Researcher: The target is an L,D-TPase catalytic domain-containing protein from Pseudomonadota.

Target sequence: MGFFEQAAAASGRLLLFDAKSPDRWPDEGWNHFAICASLIAASPALAGEKVDLVLVEKSKRQLRLVGDGGRALRSYRIALGGDPIGHKQQEGDERTPEGRYVLDWRNANSAAYKSIHISYPNANDEAAAKARAVDPGGSIMIHGQPNGLRWLGWLLQLVDWTDGCIAVTDSDMDEIWAMVANGTPIEIRR

Starting minibinder sequence: MVHLSREQRARLLAVFLLLRRYFGVGDDEIARMRREFFRQARQNPRVARYFFRFARRFIREFLSR

A model of the two together, with the target as the first chain:
Amino acid sequence: MGFFEQAAAASGRLLLFDAKSPDRWPDEGWNHFAICASLIAASPALAGEKVDLVLVEKSKRQLRLVGDGGRALRSYRIALGGDPIGHKQQEGDERTPEGRYVLDWRNANSAAYKSIHISYPNANDEAAAKARAVDPGGSIMIHGQPNGLRWLGWLLQLVDWTDGCIAVTDSDMDEIWAMVANGTPIEIRR
Amino acid sequence: MVHLSREQRARLLAVFLLLRRYFGVGDDEIARMRREFFRQARQNPRVARYFFRFARRFIREFLSR
């Protein structure tokens, strides 16, 4: 949720989802606790289900967690690098990579809210960069929002503002963090 | 103290005017957001760089409406 929707949510338990009848909310402390539990509890079925692939479709600004049999478990809105069309070819080009990679390591204490490393550049990327005599770049992550810009909230998801990383909201990053294991493949399509 | 160019100050203003116009953000909230921007940019110069990357794209998207 963005800053404005977060402000509405932060008005306490007034996020009753169903504003048509206040008398449906006389259940005391239980309803408050149950609401919090529902928001915290990922579905046990999804928490137990293995993510086989992270699929990014750049043109749709979409990242999906894909389980057994190709089943879409989760879908998230993403922001890309500032030059979002085409495969990353060199350091500084603000492009988000395209191709197949591995989510190989992660950092809970990164400058953006959590980060998971994408194994760009791969061997093909390095060979292509060498042929062009350029640095292919690196340090391409899936990450949450920068600490210094969290006050923009979901507004950051409306445009492609990164250096080539894939940015999600902090709440979406928490779900990705919990569901995706190191070693999971990622496919980044145009 | 954050030193913004004339162009950067104009872009910052444009973002807040568009937030008011298209997202209904009130003047009190705009003032809080402006203070937060300067507070954060003072602590880390990268904040301003990322903000103006966002601002360029945001202004382009909503100015044409």
């Amino acid at each position: 949720m963005g800053f404005f929707e977060q402000a509405a949510a932060a008005s306490g338990r007034l996020l009753l989802f169903d504003a048509k009848s206040p008398d449906r909310w006389p259940d005391e402390g239980w309803n408050h606790f149950a609401i919090c539990a529902s928001l915290i509890a990922a579905s046990p079925a999804l928490a137990g289900e293995k993510v086989d692939l992270v699929l990014v479709e750049k043109s749709k600004r979409q990242l999906r967690l894909v389980g057994d049999g190709g089943r879409a478990l989760r879908s998230y809105r993403i922001a890309l690098g500032g030059d979002p069309i085409g495969h990353k070819q060199q350091e500084g080009d603000e492009r988000t990579p395209e191709g197949r990679y591995v989510l190989d390591w992660r950092n809970a204490n990164s400058a953006a809210y959590k980060s998971i490393h994408i194994s760009y550049p791969n061997a093909n990327d390095e060979a292509a960069a060498k042929a062009r005599a350029v640095d292919p770049g690196g340090s391409i992550m899936i990450h949450g929002q920068p600490n210094g810009l969290r006050w923009l909230g979901w507004l950051l998801q409306l445009v492609d503002w990164t250096d080539g990383c894939i940015a999600v909201t902090d709440s979406d990053m928490d779900e990705i963090w919990a569901m995706v294991a190191n070693g999971t493949p990622i496919e980044i399509r145009r | 103290m954050v030193h913004l160019s004339r162009e950067q100050r104009a872009r910052l203003l444009a973002v807040f005017l568009l937030l008011r116009r298209y997202f209904g953000v009130g003047d009190d909230e705009i003032a809080r957001m402006r203070r937060e921007f300067f507070r954060q940019a003072r602590q880390n110069p990268r904040v301003a760089r990322y903000f103006f990357r966002f601002a360029r794209r945001f202004i382009r998207e909503f100015l044409s409406r």

Modeller: All structures and binding effects here are computed predictions, not experimental findings.

Researcher: What does p.Phe23Trp do in the binder's first helix?

Modeller: It leaves predicted binding about the same. Phenylalanine rests against target Trp154, Leu155 and Leu158, while tryptophan trades Leu155 for target Phe4, apparently an even exchange. The starting design remains the template, the best design so far, on which each mutant is built and judged.

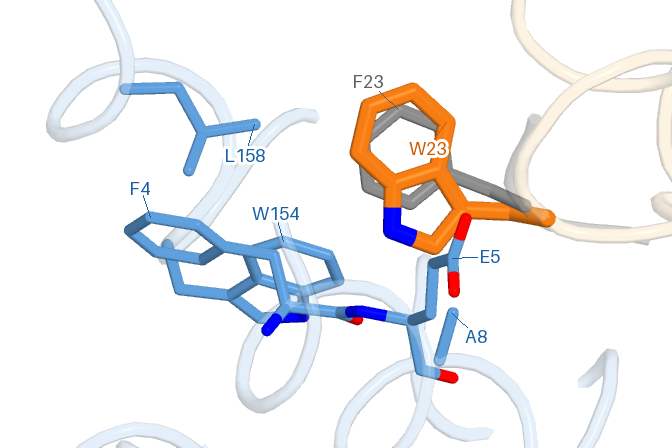
Binder p.Phe23Trp near target Phe4, Trp154 and Leu158, with the old side chain gray, the new one orange and target residues blue. Throughout, dashed lines are the polar contacts of just the one model drawn; the text follows the consensus of the predictions, so the two can differ.

Researcher: And p.Phe37Leu, in the second helix?

Modeller: This is predicted to impair binding. Both side chains meet target Trp151, but the binder shifts with leucine. An aromatic ring may support the broad indole better than a smaller, branched group does. The template keeps Phe37.

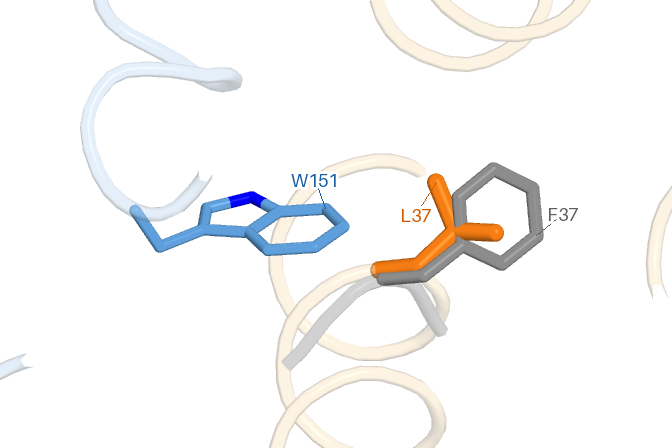
Binder p.Phe37Leu beside target Trp151.

Researcher: What about p.Val25Tyr, in the loop between those helices?

Modeller: It is predicted to improve binding. Valine makes no lasting target contact, whereas the longer tyrosine just reaches target Leu155. That may extend the hydrophobic interface, though so light a touch is an uncertain explanation. Tyr25 joins the template.

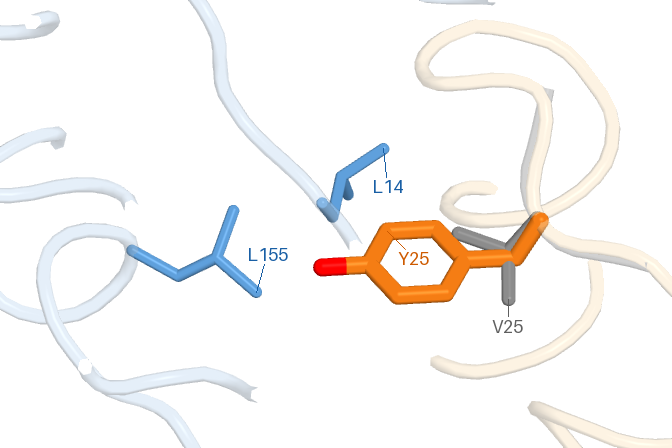
Binder p.Val25Tyr with target Leu14 and Leu155.

Researcher: How does p.Phe16Val fare in the first helix?

Modeller: The prediction is impaired binding. Phenylalanine only grazes target Trp151, but with valine that contact disappears and the binder repositions. The ring may help brace the binder's own helices around the tryptophan. Phe16 stays.

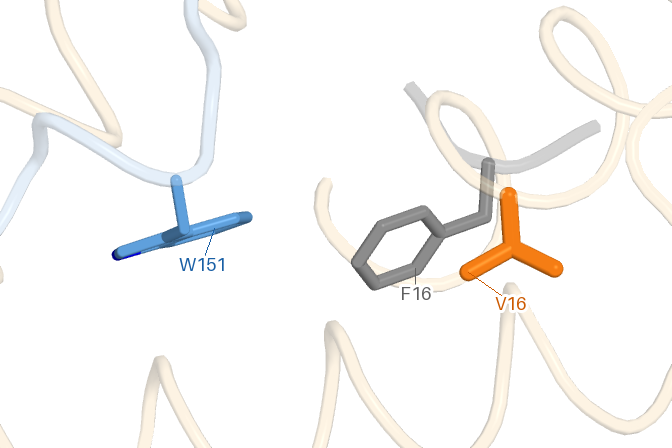
Binder p.Phe16Val with target Trp151.

Researcher: In the third helix, what comes of p.Arg57Ala?

Modeller: Binding is predicted to improve, and Ala57 enters the template. Arginine hydrogen-bonds to the backbone of target Gly82 and Asp160, lies against Gly82 and Val159, and forms a salt bridge with Glu94. Alanine retains only the Val159 contact, so the contacts alone don't explain the gain. Perhaps those polar bonds fail to repay the cost of immobilizing arginine and stripping away its water, while alanine favors the helix.

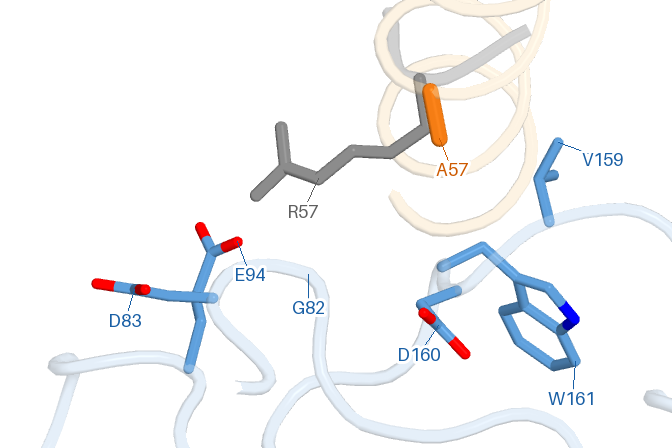
Binder p.Arg57Ala with target Gly82, Glu94, Val159 and Asp160.

Researcher: What happens with p.Glu36Trp in the second helix?

Modeller: That mutation is predicted to impair binding, so Glu36 remains. Either residue leans on target Trp151, but the mutant sits differently. Glutamate can offer its short carbon stretch while leaving its charge in water, whereas a bulky indole may crowd the site.

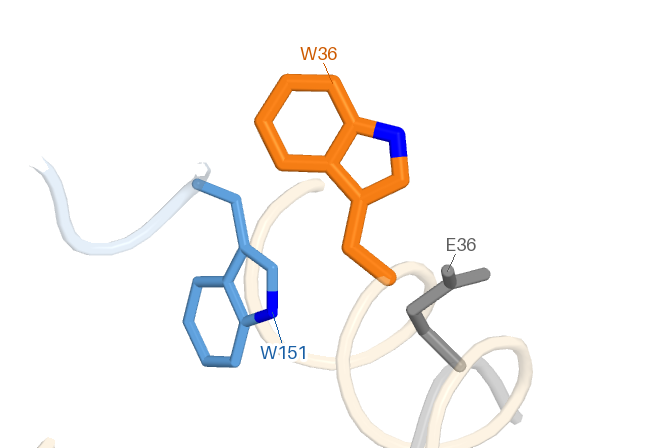
Binder p.Glu36Trp beside target Trp151.

Researcher: And p.Phe51Leu/p.Phe58Glu, both in the third helix?

Modeller: Together they are predicted to impair binding severely, and neither is kept. In the template, Phe51 nestles among target Leu149, Trp151 and Leu152, and binder Phe58 brushes target Val159. The mutant cannot be placed reliably, so its contacts are unknown. Losing a central ring or putting charge near a greasy surface could each be responsible.

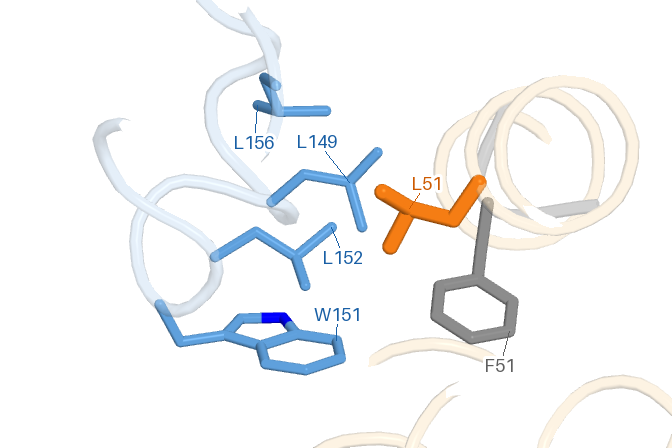
Binder p.Phe51Leu, overlaid on the template's pose, with target Leu149, Trp151, Leu152 and Leu156.

Researcher: What about p.Glu29Met/p.Phe58His, in the second and third helices?

Modeller: This pair is also predicted to impair binding greatly, leaving the template as it is. Binder Glu29 has no regular target partner, Phe58 only skims target Val159, and the mutant has no dependable placement. Both double mutants make position 58 more polar, hinting that its phenylalanine supports the binder's core, but neither isolates that change.

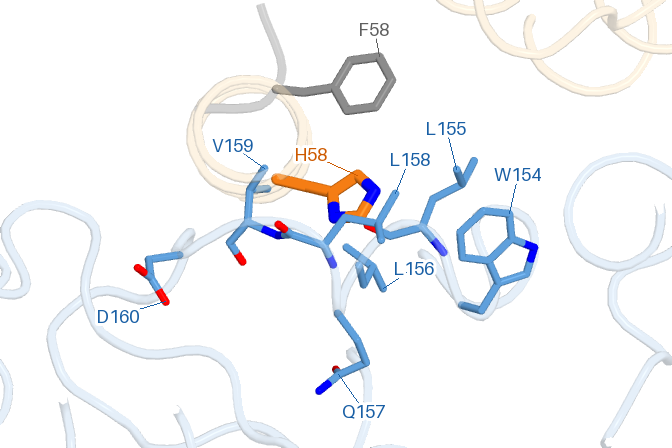
Binder p.Phe58His, overlaid on the template's pose, with target Trp154 through Asp160.

Researcher: Back in the first helix, what does p.Leu19Ala do?

Modeller: Predicted binding is essentially unchanged. Leucine contacts target Leu155, and alanine falls short of it. Other binder residues, including Phe54, also cover that leucine, which may make this contact dispensable. The template retains Leu19.

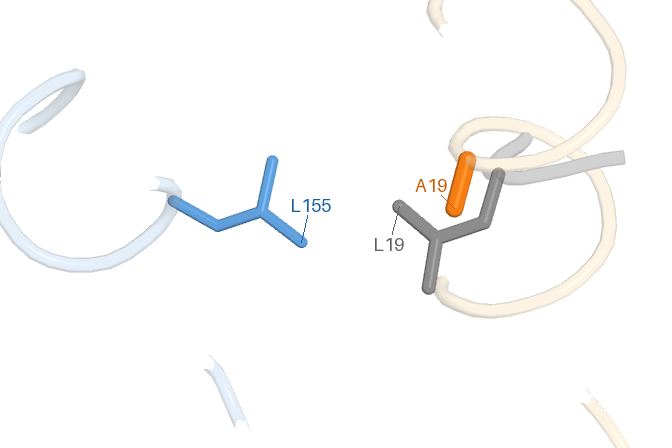
Binder p.Leu19Ala with target Leu155.

Researcher: And p.Phe23Leu, one turn along?

Modeller: It makes little difference to predicted binding and is not adopted. The ring's contacts with target Trp154, Leu155 and Leu158 dwindle to a light touch on Leu155. Evidently a residue can look well packed without being essential.

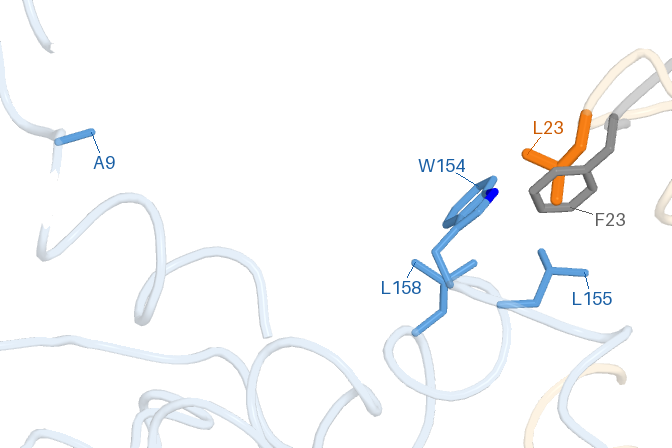
Binder p.Phe23Leu with target Trp154, Leu155 and Leu158.

Researcher: How does p.Phe23Met compare?

Modeller: Binding is again predicted to hold level, so Phe23 stays. Flexible methionine keeps target Trp154 and Leu155 and exchanges Leu158 for Ala7. Elsewhere, binder Glu61 moves from target Val159 to Phe3, and binder Phe62 gains target Phe4. Position 23 seems to accept hydrophobic side chains of quite different shapes.

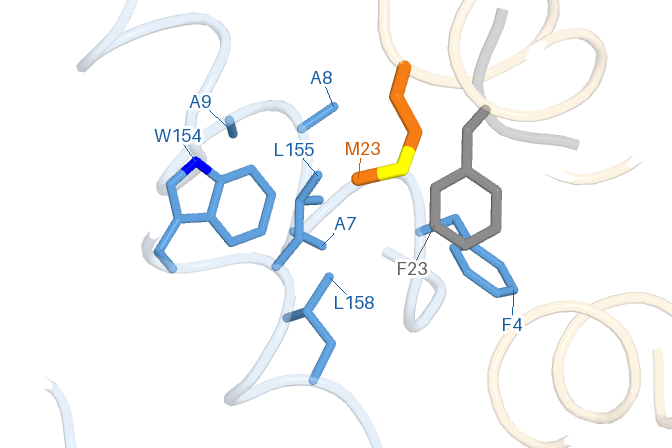
Binder p.Phe23Met with target Ala7, Trp154, Leu155 and Leu158.

Researcher: What follows from p.Arg60Lys in the third helix?

Modeller: No real change in binding is predicted. Arginine only just reaches target Gly82, and lysine keeps the positive charge without a persistent contact. That touch probably contributes little. Arg60 remains in the template.

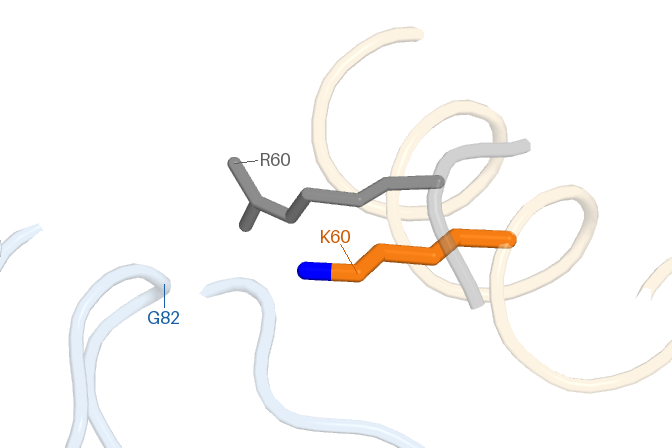
Binder p.Arg60Lys with target Gly82.

Researcher: And p.Gln40Glu in the second helix?

Modeller: The mutant is predicted to bind about as well as the template, which keeps Gln40. Both side chains lie against target Gly148. They are similar in size, and the added charge seems tolerable beside this target loop.

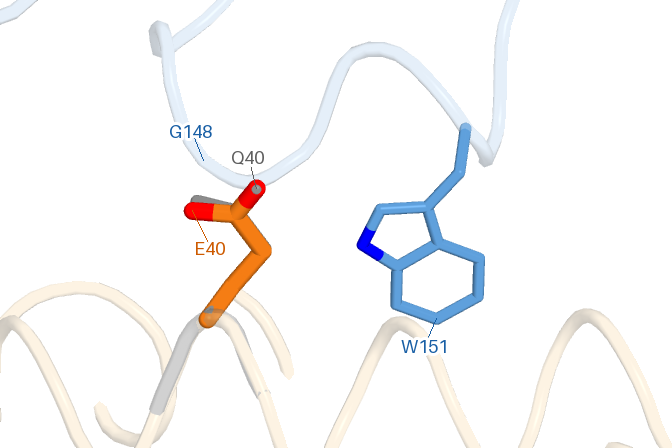
Binder p.Gln40Glu with target Gly148 and Trp151.

Researcher: What about p.Met1Asp/p.Leu63Ala, at the amino terminus and the end of the third helix?

Modeller: The pair is predicted to improve binding, and both mutations pass into the template. Neither position holds a target contact before or after, so the interface offers no direct explanation. Removing exposed hydrophobic groups might favor the binder's fold, but neither mutation can be credited alone.

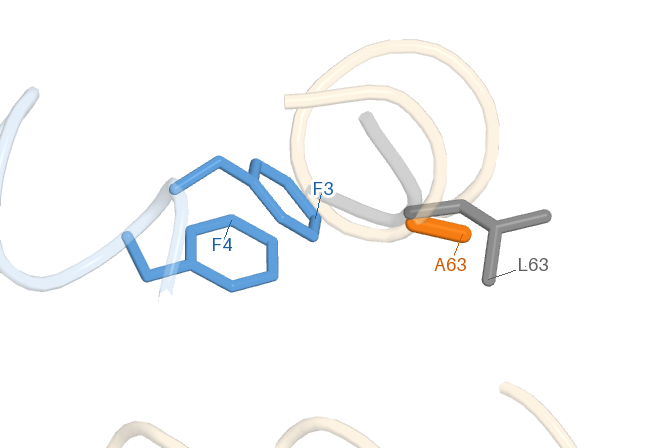
Binder p.Leu63Ala with target Phe3 and Phe4.

Researcher: How does p.Glu36Phe/p.Arg60Thr fare, in the second and third helices?

Modeller: It is predicted to impair binding and is set aside. Phenylalanine, like glutamate, meets target Trp151, threonine loses arginine's faint contacts with target Gly82 and Asp160, and the binder moves. The resemblance to p.Glu36Trp suggests that a ring suits position 36 poorly, although threonine, a weak helix former, may contribute.

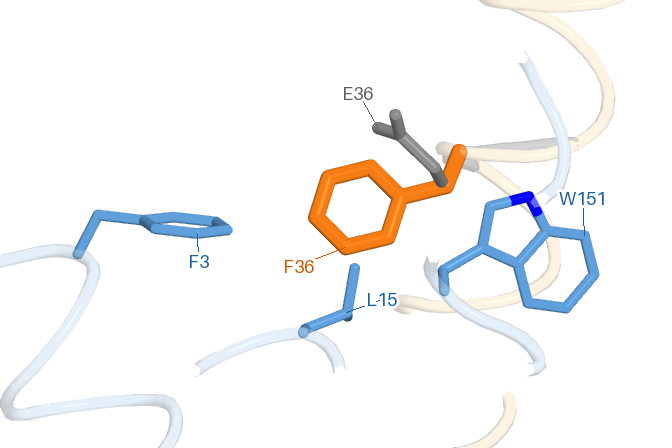
Binder p.Glu36Phe with target Phe3, Leu15 and Trp151.

Researcher: What does p.Tyr22Asn do in the first helix?

Modeller: Predicted binding stays much the same, although the binder settles differently. Tyrosine's glancing contact with target Leu14 vanishes with the shorter asparagine, suggesting that it matters little. The template keeps Tyr22.

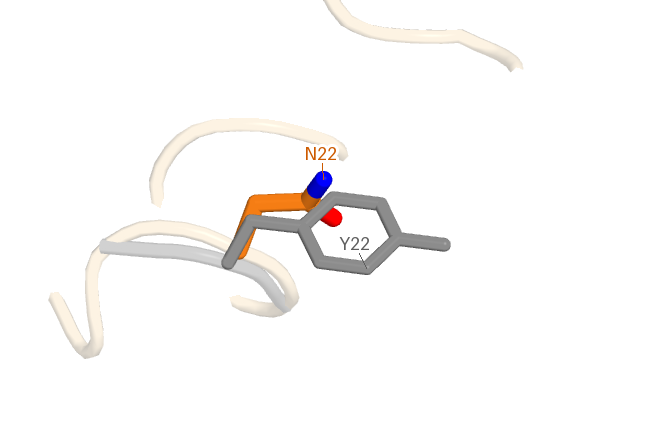
Binder p.Tyr22Asn, with no target residue near enough to be drawn.

Researcher: Which design is best overall?

Modeller: The one carrying p.Met1Asp/p.Val25Tyr/p.Arg57Ala/p.Leu63Ala. Together these mutations are predicted to improve binding greatly over the start, and the interface is modelled with confidence.

Final sequence: DVHLSREQRARLLAVFLLLRRYFGYGDDEIARMRREFFRQARQNPRVARYFFRFARAFIREFASR

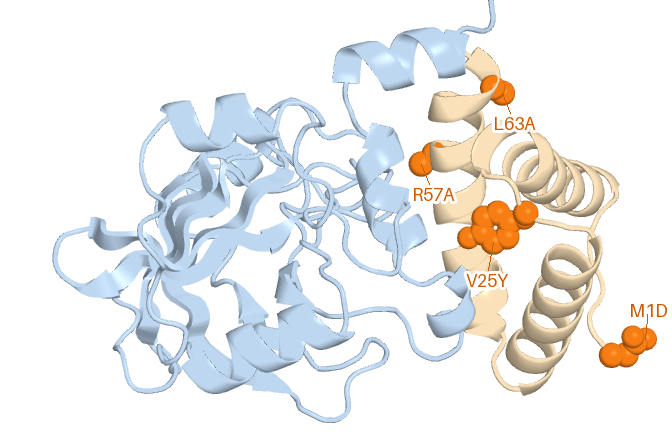
The final complex, with the target pale blue, the binder pale orange and side chains that differ from the start as orange spheres.

Researcher: So what does this target want from a binder?

Modeller: The predictions favor a hydrophobic face covering the target from Leu149 to Trp161. Binder Met33, Phe37 and Phe51 gather around target Trp151, while binder Phe54 spans target Leu152, Leu155, Leu156, Val159 and Trp161, and binder Phe62 meets target Phe4 and Leu158. Single mutants support phenylalanine at binder positions 16 and 37, while the case for the others rests mainly on contacts.

Around that face, they favor tyrosine at binder position 25, a small alanine at 57 against target Val159, and Asp1 together with Ala63. In the final design, binder Arg53 and Arg56 form salt bridges with target Glu94. Binder positions 19, 22, 23 and 40 tolerate the changes tried, and 60 accepts lysine. The predictions argue against bulky aromatics at 36, smaller aliphatic residues at 16 or 37 and, less certainly because the mutations come in pairs, losing Phe51 or making position 58 polar.